Scientist: The target is a DUF3194 domain-containing protein from an unclassified Rathayibacter: MQQMTHASATFTTTDEVCAALLAFVGSIDAGGPSESVAVPALRVDGQAMKVRMTLNADSAFVVVPVDADPQDENALAAASALAVDELRGRTENHR

The starting binder is a nanobody, numbered sequentially along its chain: QVQLQESGGGLVQAGGSLRLSCAASGRTISNFEVGWFRKAPGKEREFVAAISLSSGRAYYADSVKGRFAFSRDNAKNTVYLQMNSLKPEDTAVYYCVAIEEVRDSPYSDELYYYWGQGTQVTVSS

The two are predicted to dock like this:
Amino acid sequence: MQQMTHASATFTTTDEVCAALLAFVGSIDAGGPSESVAVPALRVDGQAMKVRMTLNADSAFVVVPVDADPQDENALAAASALAVDELRGRTENHR
Amino acid sequence: QVQLQESGGGLVQAGGSLRLSCAASGRTISNFEVGWFRKAPGKEREFVAAISLSSGRAYYADSVKGRFAFSRDNAKNTVYLQMNSLKPEDTAVYYCVAIEEVRDSPYSDELYYYWGQGTQVTVSS
């Protein structure tokens, strides 16, 4: 799993969502409009969440790998699959 | 709470068709993001199809795109997966999942997952 920080907000998500989100941000046109995303994340108590953020071509993330607990990965499995598919489709549309 | 029950699985020849149903009870299915996943022996559970509440679009895995179609019947509180041009590699237990989003803050929702029991699909060559 990956801990991601954008602006002052930090969240933990799956490796697949992290990769798809970084690819999506990298696909945003310079000077283009901001785009909203919602991504699955774990709260510190293990609760599965969806977190909203607004991104543009200048958005940056700090990414730190964290230990994967099978229970934590299972908690996000379905939301992760849906989010990755959506982010990959939006990335394709930028090309 | 919502309970999900899949049906419509079975044995079918390659090239054939099946329609899976996922009937919901306890809550209205139109208030959830709904998806289909499948689990084949020796493989991890994989995404098949879903409908996003935010975009209203159906999304499909590349392996099923153009062959499978997701639909809803809100009057029957049921979603369907129409599976056409079936291949032996489509053999799996198919699961329906409903994802409830409960507002936590202006920037976050809590997610709650409701899984069906699964229905077996077997495609013979």
């Amino acid at each position: 799993m990956q801990q991601m920080t954008h602006a002052s907000a930090t969240f933990t998500t799956t490796d697949e969502v992290c990769a798809a989100l970084l690819a999506f941000v990298g696909s945003i046109d310079a000077g283009g409009p901001s785009e909203s995303v919602a991504v699955p994340a774990l709260r510190v108590d293990g609760q599965a969440m969806k977190v909203r953020m607004t991104l543009n071509a200048d958005s940056a993330f700090v990414v730190v790998p964290v230990d994967a607990d099978p229970q934590d990965e299972n908690a996000l499995a379905a939301a992760s699959a849906l989010a990755v598919d959506e982010l990959r489709g939006r990335t394709e549309n930028h090309r | 709470q919502v309970q999900l029950q899949e049906s419509g699985g079975g044995l079918v020849q390659a090239g054939g068709s099946l329609r899976l149903s996922c009937a919901a009870s306890g809550r209205t299915i139109s208030n959830f993001e709904v998806g289909w996943f499948r689990k084949a022996p020796g493989k991890e559970r994989e995404f098949v199809a879903a409908i996003s509440l935010s975009s209203g679009r159906a999304y499909y895995a590349d392996s099923v795109k153009g062959r499978f179609a997701f639909s809803r019947d809100n009057a029957k509180n049921t979603v369907y997966l129409q599976m056409n041009s079936l291949k032996p590699e489509d053999t799996a237990v198919y699961y329906c999942v409903a994802i409830e989003e409960v507002r936590d803050s202006p920037y976050s929702d809590e997610l709650y997952y409701y899984w069906g029991q699964g229905t077996q699909v077997t495609v013979s060559s």

How does it sit?

Colleague: Its CDR3 loop runs along the target's Gln47–Arg52 strand, pairing backbones, while framework and CDR2 residues cover a target helix around Ala78–Glu86. All structures and binding changes here are computed predictions, not observations.

Scientist: The first step is S54H, S108D and Y112A. CDR2's Ser54 has no steady contact; in CDR3, Ser108 grazes target Met49, Lys50 and Arg52, and Tyr112 rests on target Gln47. Does binding improve or worsen?

Colleague: It is predicted to worsen. His54 and Ala112 make no steady contact, Asp108 only skims the strand, and binder Tyr113 loses its helix hydrogen bond. No single substitution can be blamed.

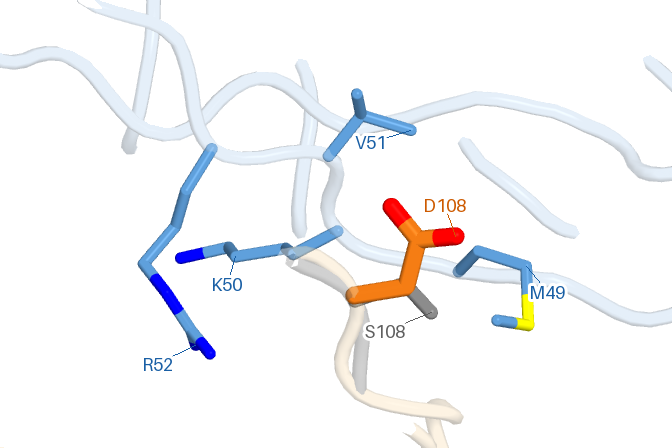
S108D beside target Met49–Arg52, with the old side chain gray, the new orange and target residues blue. In every panel, a dashed line is a polar contact in that particular model; the text goes by what most predictions agree on, which may be fewer bonds.

Scientist: Take A58T, E101A and S108Y. CDR2's Ala58 lacks steady contacts, CDR3's Glu101 salt-bridges target Lys50, and Ser108 skims the strand. Would binding suffer?

Colleague: No, predicted binding improves, making this the incumbent, our best design so far. Tyr108 packs against target Met49 and makes a backbone hydrogen bond to Arg52, while Thr58 brushes the helix. These gains may together outweigh the lost salt bridge.

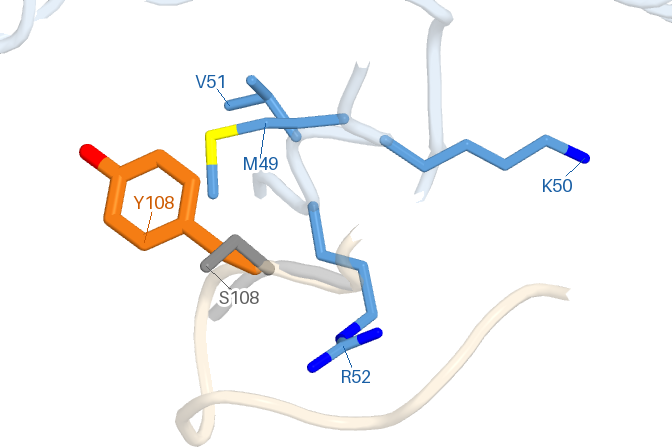
S108Y beside target Met49–Arg52.

Scientist: Now R57P, P106N and Y113D. CDR2's Arg57 salt-bridges target Asp85. In CDR3, Pro106 hydrogen-bonds to target Arg52, and Tyr113 contacts target Ala48 and Ala75. Is binding damaged?

Colleague: It is, badly, in the prediction. Asn106 keeps the backbone bond, but Pro57 cannot form the salt bridge and Asp113 merely grazes target Lys50. Both losses plausibly loosen the hold on the helix.

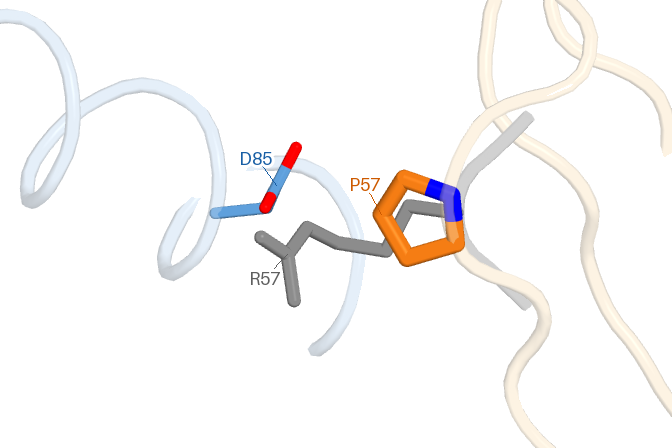
R57P near target Asp85, with the old binder laid onto the new pose.

Scientist: CDR2's Ser52 just reaches target Leu82. After S52N, how well does the nanobody bind?

Colleague: Probably less well. Asn52 makes the same faint contact, so the contacts don't explain the predicted decline.

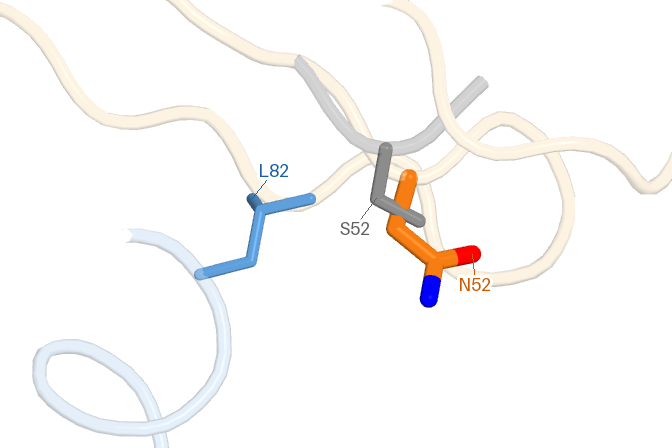
S52N beside target Leu82.

Scientist: What about S52T, R57P and T58A? Ser52 and Thr58 brush target Leu82, and Arg57 pairs with target Asp85. Better or worse?

Colleague: Far worse, as modelled. Thr52 still grazes the helix, Ala58 loses touch, and the salt bridge disappears. Proline, uncharged and restrictive for the backbone, is again a suspect, though never tested alone.

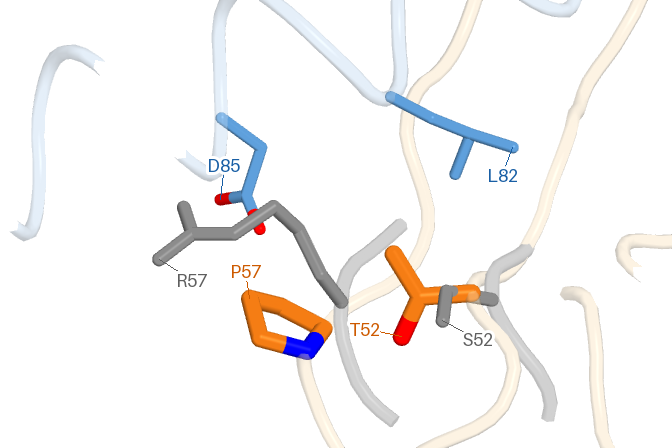
R57P and S52T near target Leu82 and Asp85, with the old binder laid onto the new pose.

Scientist: Consider G35M, I51L and L111Y. CDR1's Gly35 and CDR2's Ile51 skim target Ala78 and Leu82 respectively. CDR3's Leu111 lies against target Ala48–Lys50, backbone-bonded to the strand. Would binding suffer?

Colleague: Yes, predicted binding drops sharply, and no reliable pose emerges. The extra bulk at 35 or 111 may crowd the interface.

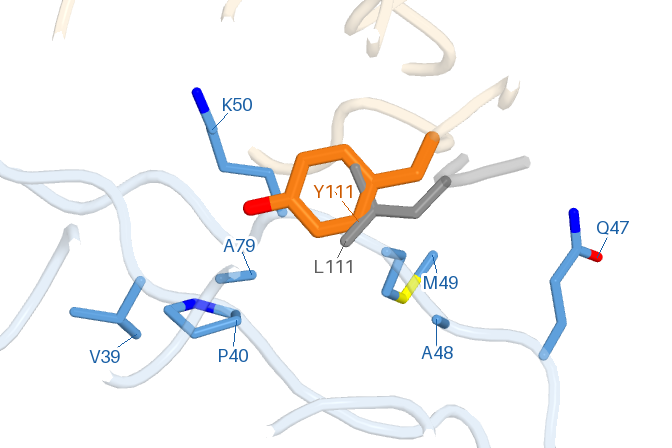
L111Y among target residues including Gln47–Lys50 and Ala79.

Scientist: Next come E33R, Y59S and I99K. CDR1's Glu33 salt-bridges target Lys50, CDR2's Tyr59 covers target Ala81 and Asp85, and CDR3's Ile99 grazes target Ala78 and Ala79. Do they damage binding?

Colleague: They do, severely, by prediction, leaving the placement uncertain. Arg33 might repel Lys50, and Lys99 might put a charge against nonpolar alanines.

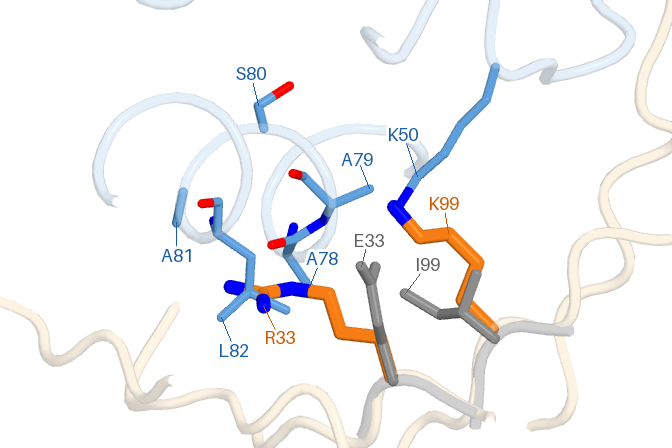
E33R and I99K near target Lys50 and Ala78–Leu82, with the variant laid onto the earlier design's pose.

Scientist: Ser52 brushes target Leu82, Leu111 lies on the strand, and Tyr113 links target Ala48 and Ala75. How is binding after S52A, L111Q and Y113I?

Colleague: Probably much weaker, with no dependable computed pose. Glutamine makes a greasy contact polar, and isoleucine lacks tyrosine's ring and hydroxyl; either could matter.

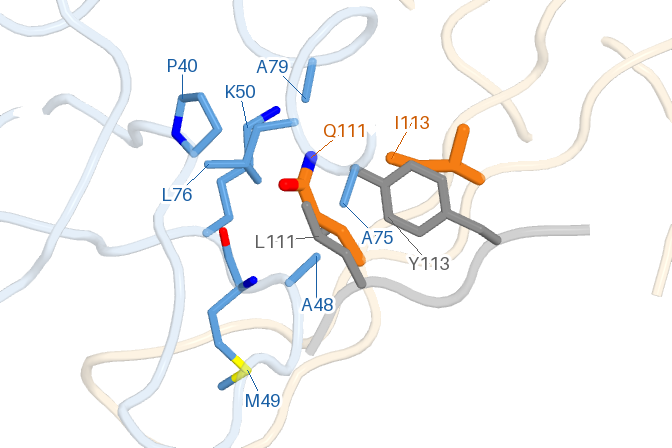
L111Q and Y113I near target Ala48–Lys50, Ala75 and Ala79.

Scientist: Do S52L, T58R and Y108D help or hurt? Ser52 and Thr58 skim the helix, while Tyr108 leans on target Met49.

Colleague: They are predicted to hurt greatly, and the complex cannot be placed with confidence. Aspartate offers methionine little nonpolar surface, though the larger CDR2 side chains could also interfere.

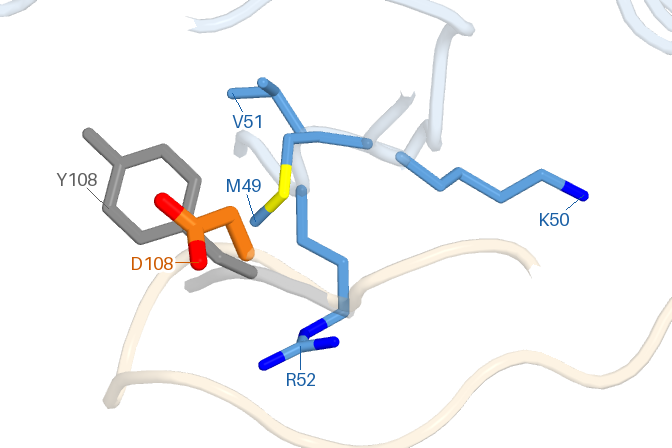
Y108D beside target Met49–Arg52.

Scientist: Arg57 pairs with target Asp85, CDR3's Asp109 with target Arg52, and Tyr112 grazes target Gln47. With R57H, D109N and Y112G, would binding suffer?

Colleague: Yes, heavily in the model, which finds no convincing arrangement. Asparagine and mostly neutral histidine would give up those salt bridges, and glycine may slacken the loop.

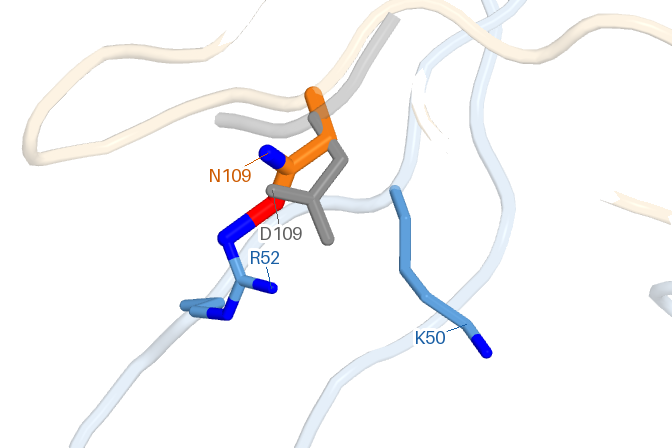
D109N beside target Lys50 and Arg52.

Scientist: Assess T58I, S105H and Y113W for damage. Thr58 skims the helix, CDR3's Ser105 makes a backbone hydrogen bond to target Arg52, and Tyr113 bonds to target Ala75's backbone.

Colleague: The predicted damage is large, and the pose is unresolved. Tryptophan may be too big for tyrosine's site, but its effect isn't separable from the others.

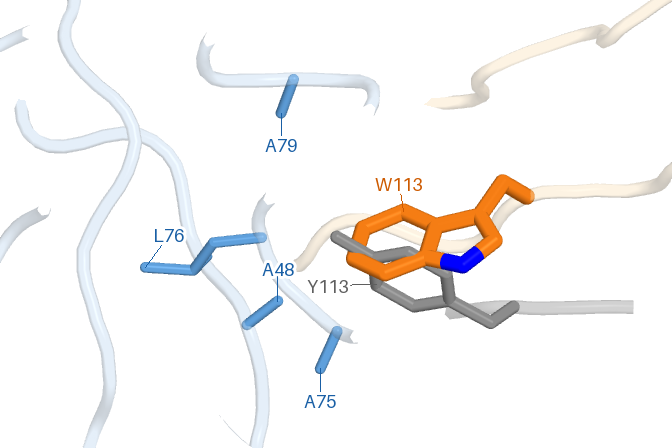
Y113W near target Ala48, Ala75, Leu76 and Ala79.

Scientist: Leu111 nestles against target Ala48, Met49 and Lys50. How well does the nanobody bind after L111D alone?

Colleague: Probably far less well. In the model, Asp111 keeps the backbone bonds and even salt-bridges Lys50, but loses Met49, and helix contacts elsewhere fall away. Leucine's hydrophobic fit seems worth more than a charge pair, consistent with the tyrosine and glutamine variants.

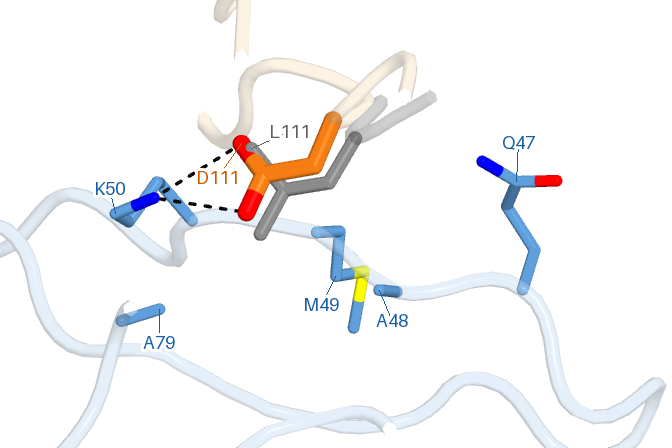
L111D beside target Gln47–Lys50 and Ala79.

Scientist: Tyr112 only brushes target Gln47. Does Y112K improve or worsen binding?

Colleague: It improves predicted binding and becomes the incumbent. Lys112 has no steady target contact, while neighbouring Glu110 gains target Gln47 and loses its salt bridge to target Arg43. Those contacts don't account for the gain.

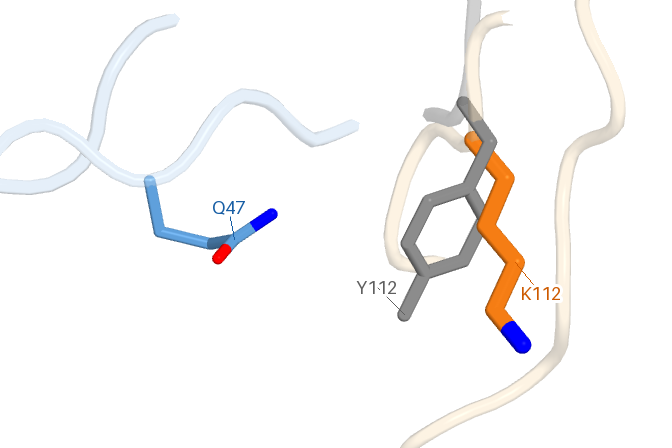
Y112K near target Gln47.

Scientist: CDR3's Arg103 sits near the like-charged target Arg52. Would binding suffer with R103P?

Colleague: No, it is expected to hold steady, so the incumbent stays. Pro103 makes no steady contact; perhaps the repulsion costs little.

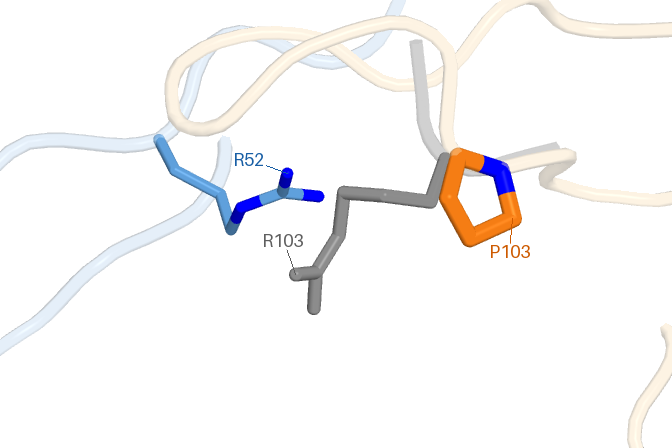
R103P near target Arg52.

Scientist: Ile99 just reaches target Ala78. Does I99V damage binding?

Colleague: It does, and the computed loss is large. Valine, one carbon shorter, loses that contact. So faint a touch hardly explains it; isoleucine may also support CDR3's shape.

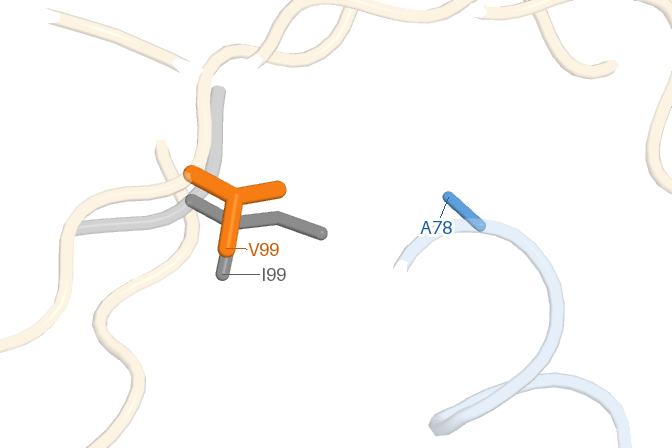
I99V near target Ala78.

Scientist: Thr58 skims the helix, Tyr108 covers target Met49 and Val51, and CDR3's Glu110 rests on target Gln47. How is binding after T58A, Y108S and E110R?

Colleague: Probably weaker. In the prediction, Arg110 reaches Gln47 and Met49, but Ala58 loses touch and Ser108 has just a backbone bond to target Arg52. Undoing the earlier packing gains may be responsible.

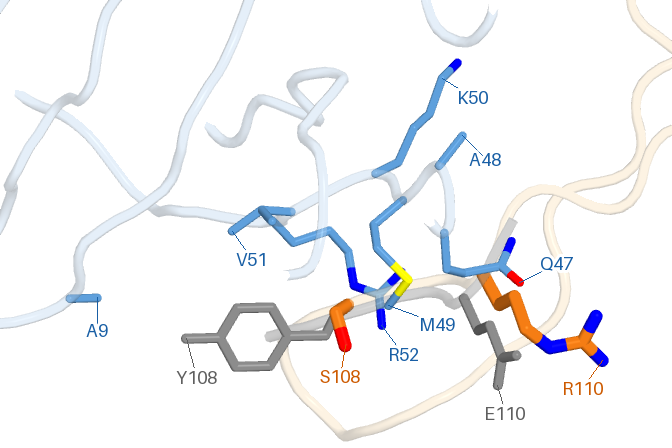
Y108S and E110R beside target Ala9 and Gln47–Arg52.

Scientist: Take Y59Q, D104E and E110I. Tyr59 rests on target Ala81, CDR3's Asp104 now has no steady contact, and Glu110 touches target Gln47. Better or worse?

Colleague: Better, as predicted, giving a new incumbent. Gln59 spans target Ala81, Leu82 and Asp85, hydrogen-bonding to the last. Ile110 keeps Gln47 and Glu104 stays free. The new bond may help, though none of the substitutions is isolated.

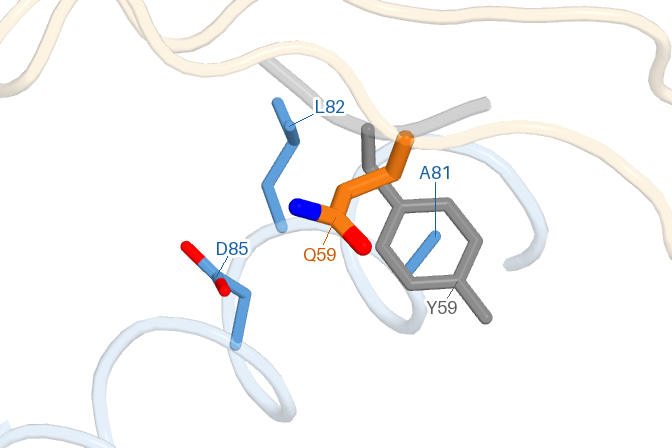
Y59Q beside target Ala81, Leu82 and Asp85.

Scientist: Which design is best overall?

Colleague: That one, carrying A58T, Y59Q, E101A, D104E, S108Y, E110I and Y112K. Its modelled interface is confident, and its predicted binding far exceeds the start's: QVQLQESGGGLVQAGGSLRLSCAASGRTISNFEVGWFRKAPGKEREFVAAISLSSGRTQYADSVKGRFAFSRDNAKNTVYLQMNSLKPEDTAVYYCVAIEAVRESPYYDILKYYWGQGTQVTVSS

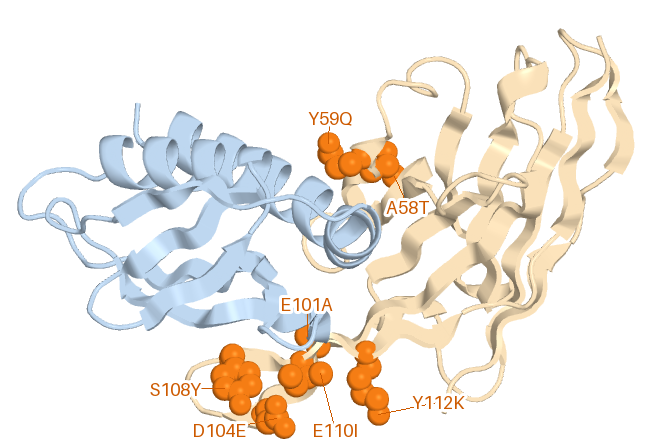
The final complex, target pale blue and binder pale orange, with side chains that differ from the start as orange spheres.

Scientist: So what does this target want?

Colleague: The predictions favor gripping strand and helix together. Along the strand, keep CDR3's backbone pairing and hydrophobic Leu111. Evidence from combined substitutions also supports aromatic Tyr108 on target Met49, Tyr113 reaching target Ala75, and acidic Glu33 and Asp109 facing target Lys50 and Arg52.

On the helix, the favored design lays framework Phe37 and Phe47 over the target's alanines, and meets target Asp85 with positive Arg57 and hydrogen-bonding Gln59. Binder position 112 prefers lysine to tyrosine, and 103 tolerates proline.

Avoid aspartate at binder position 111, valine at 99 and asparagine at 52, and be wary of proline at 57 or replacing Tyr113. Even a residue that hardly meets the target can matter to predicted binding.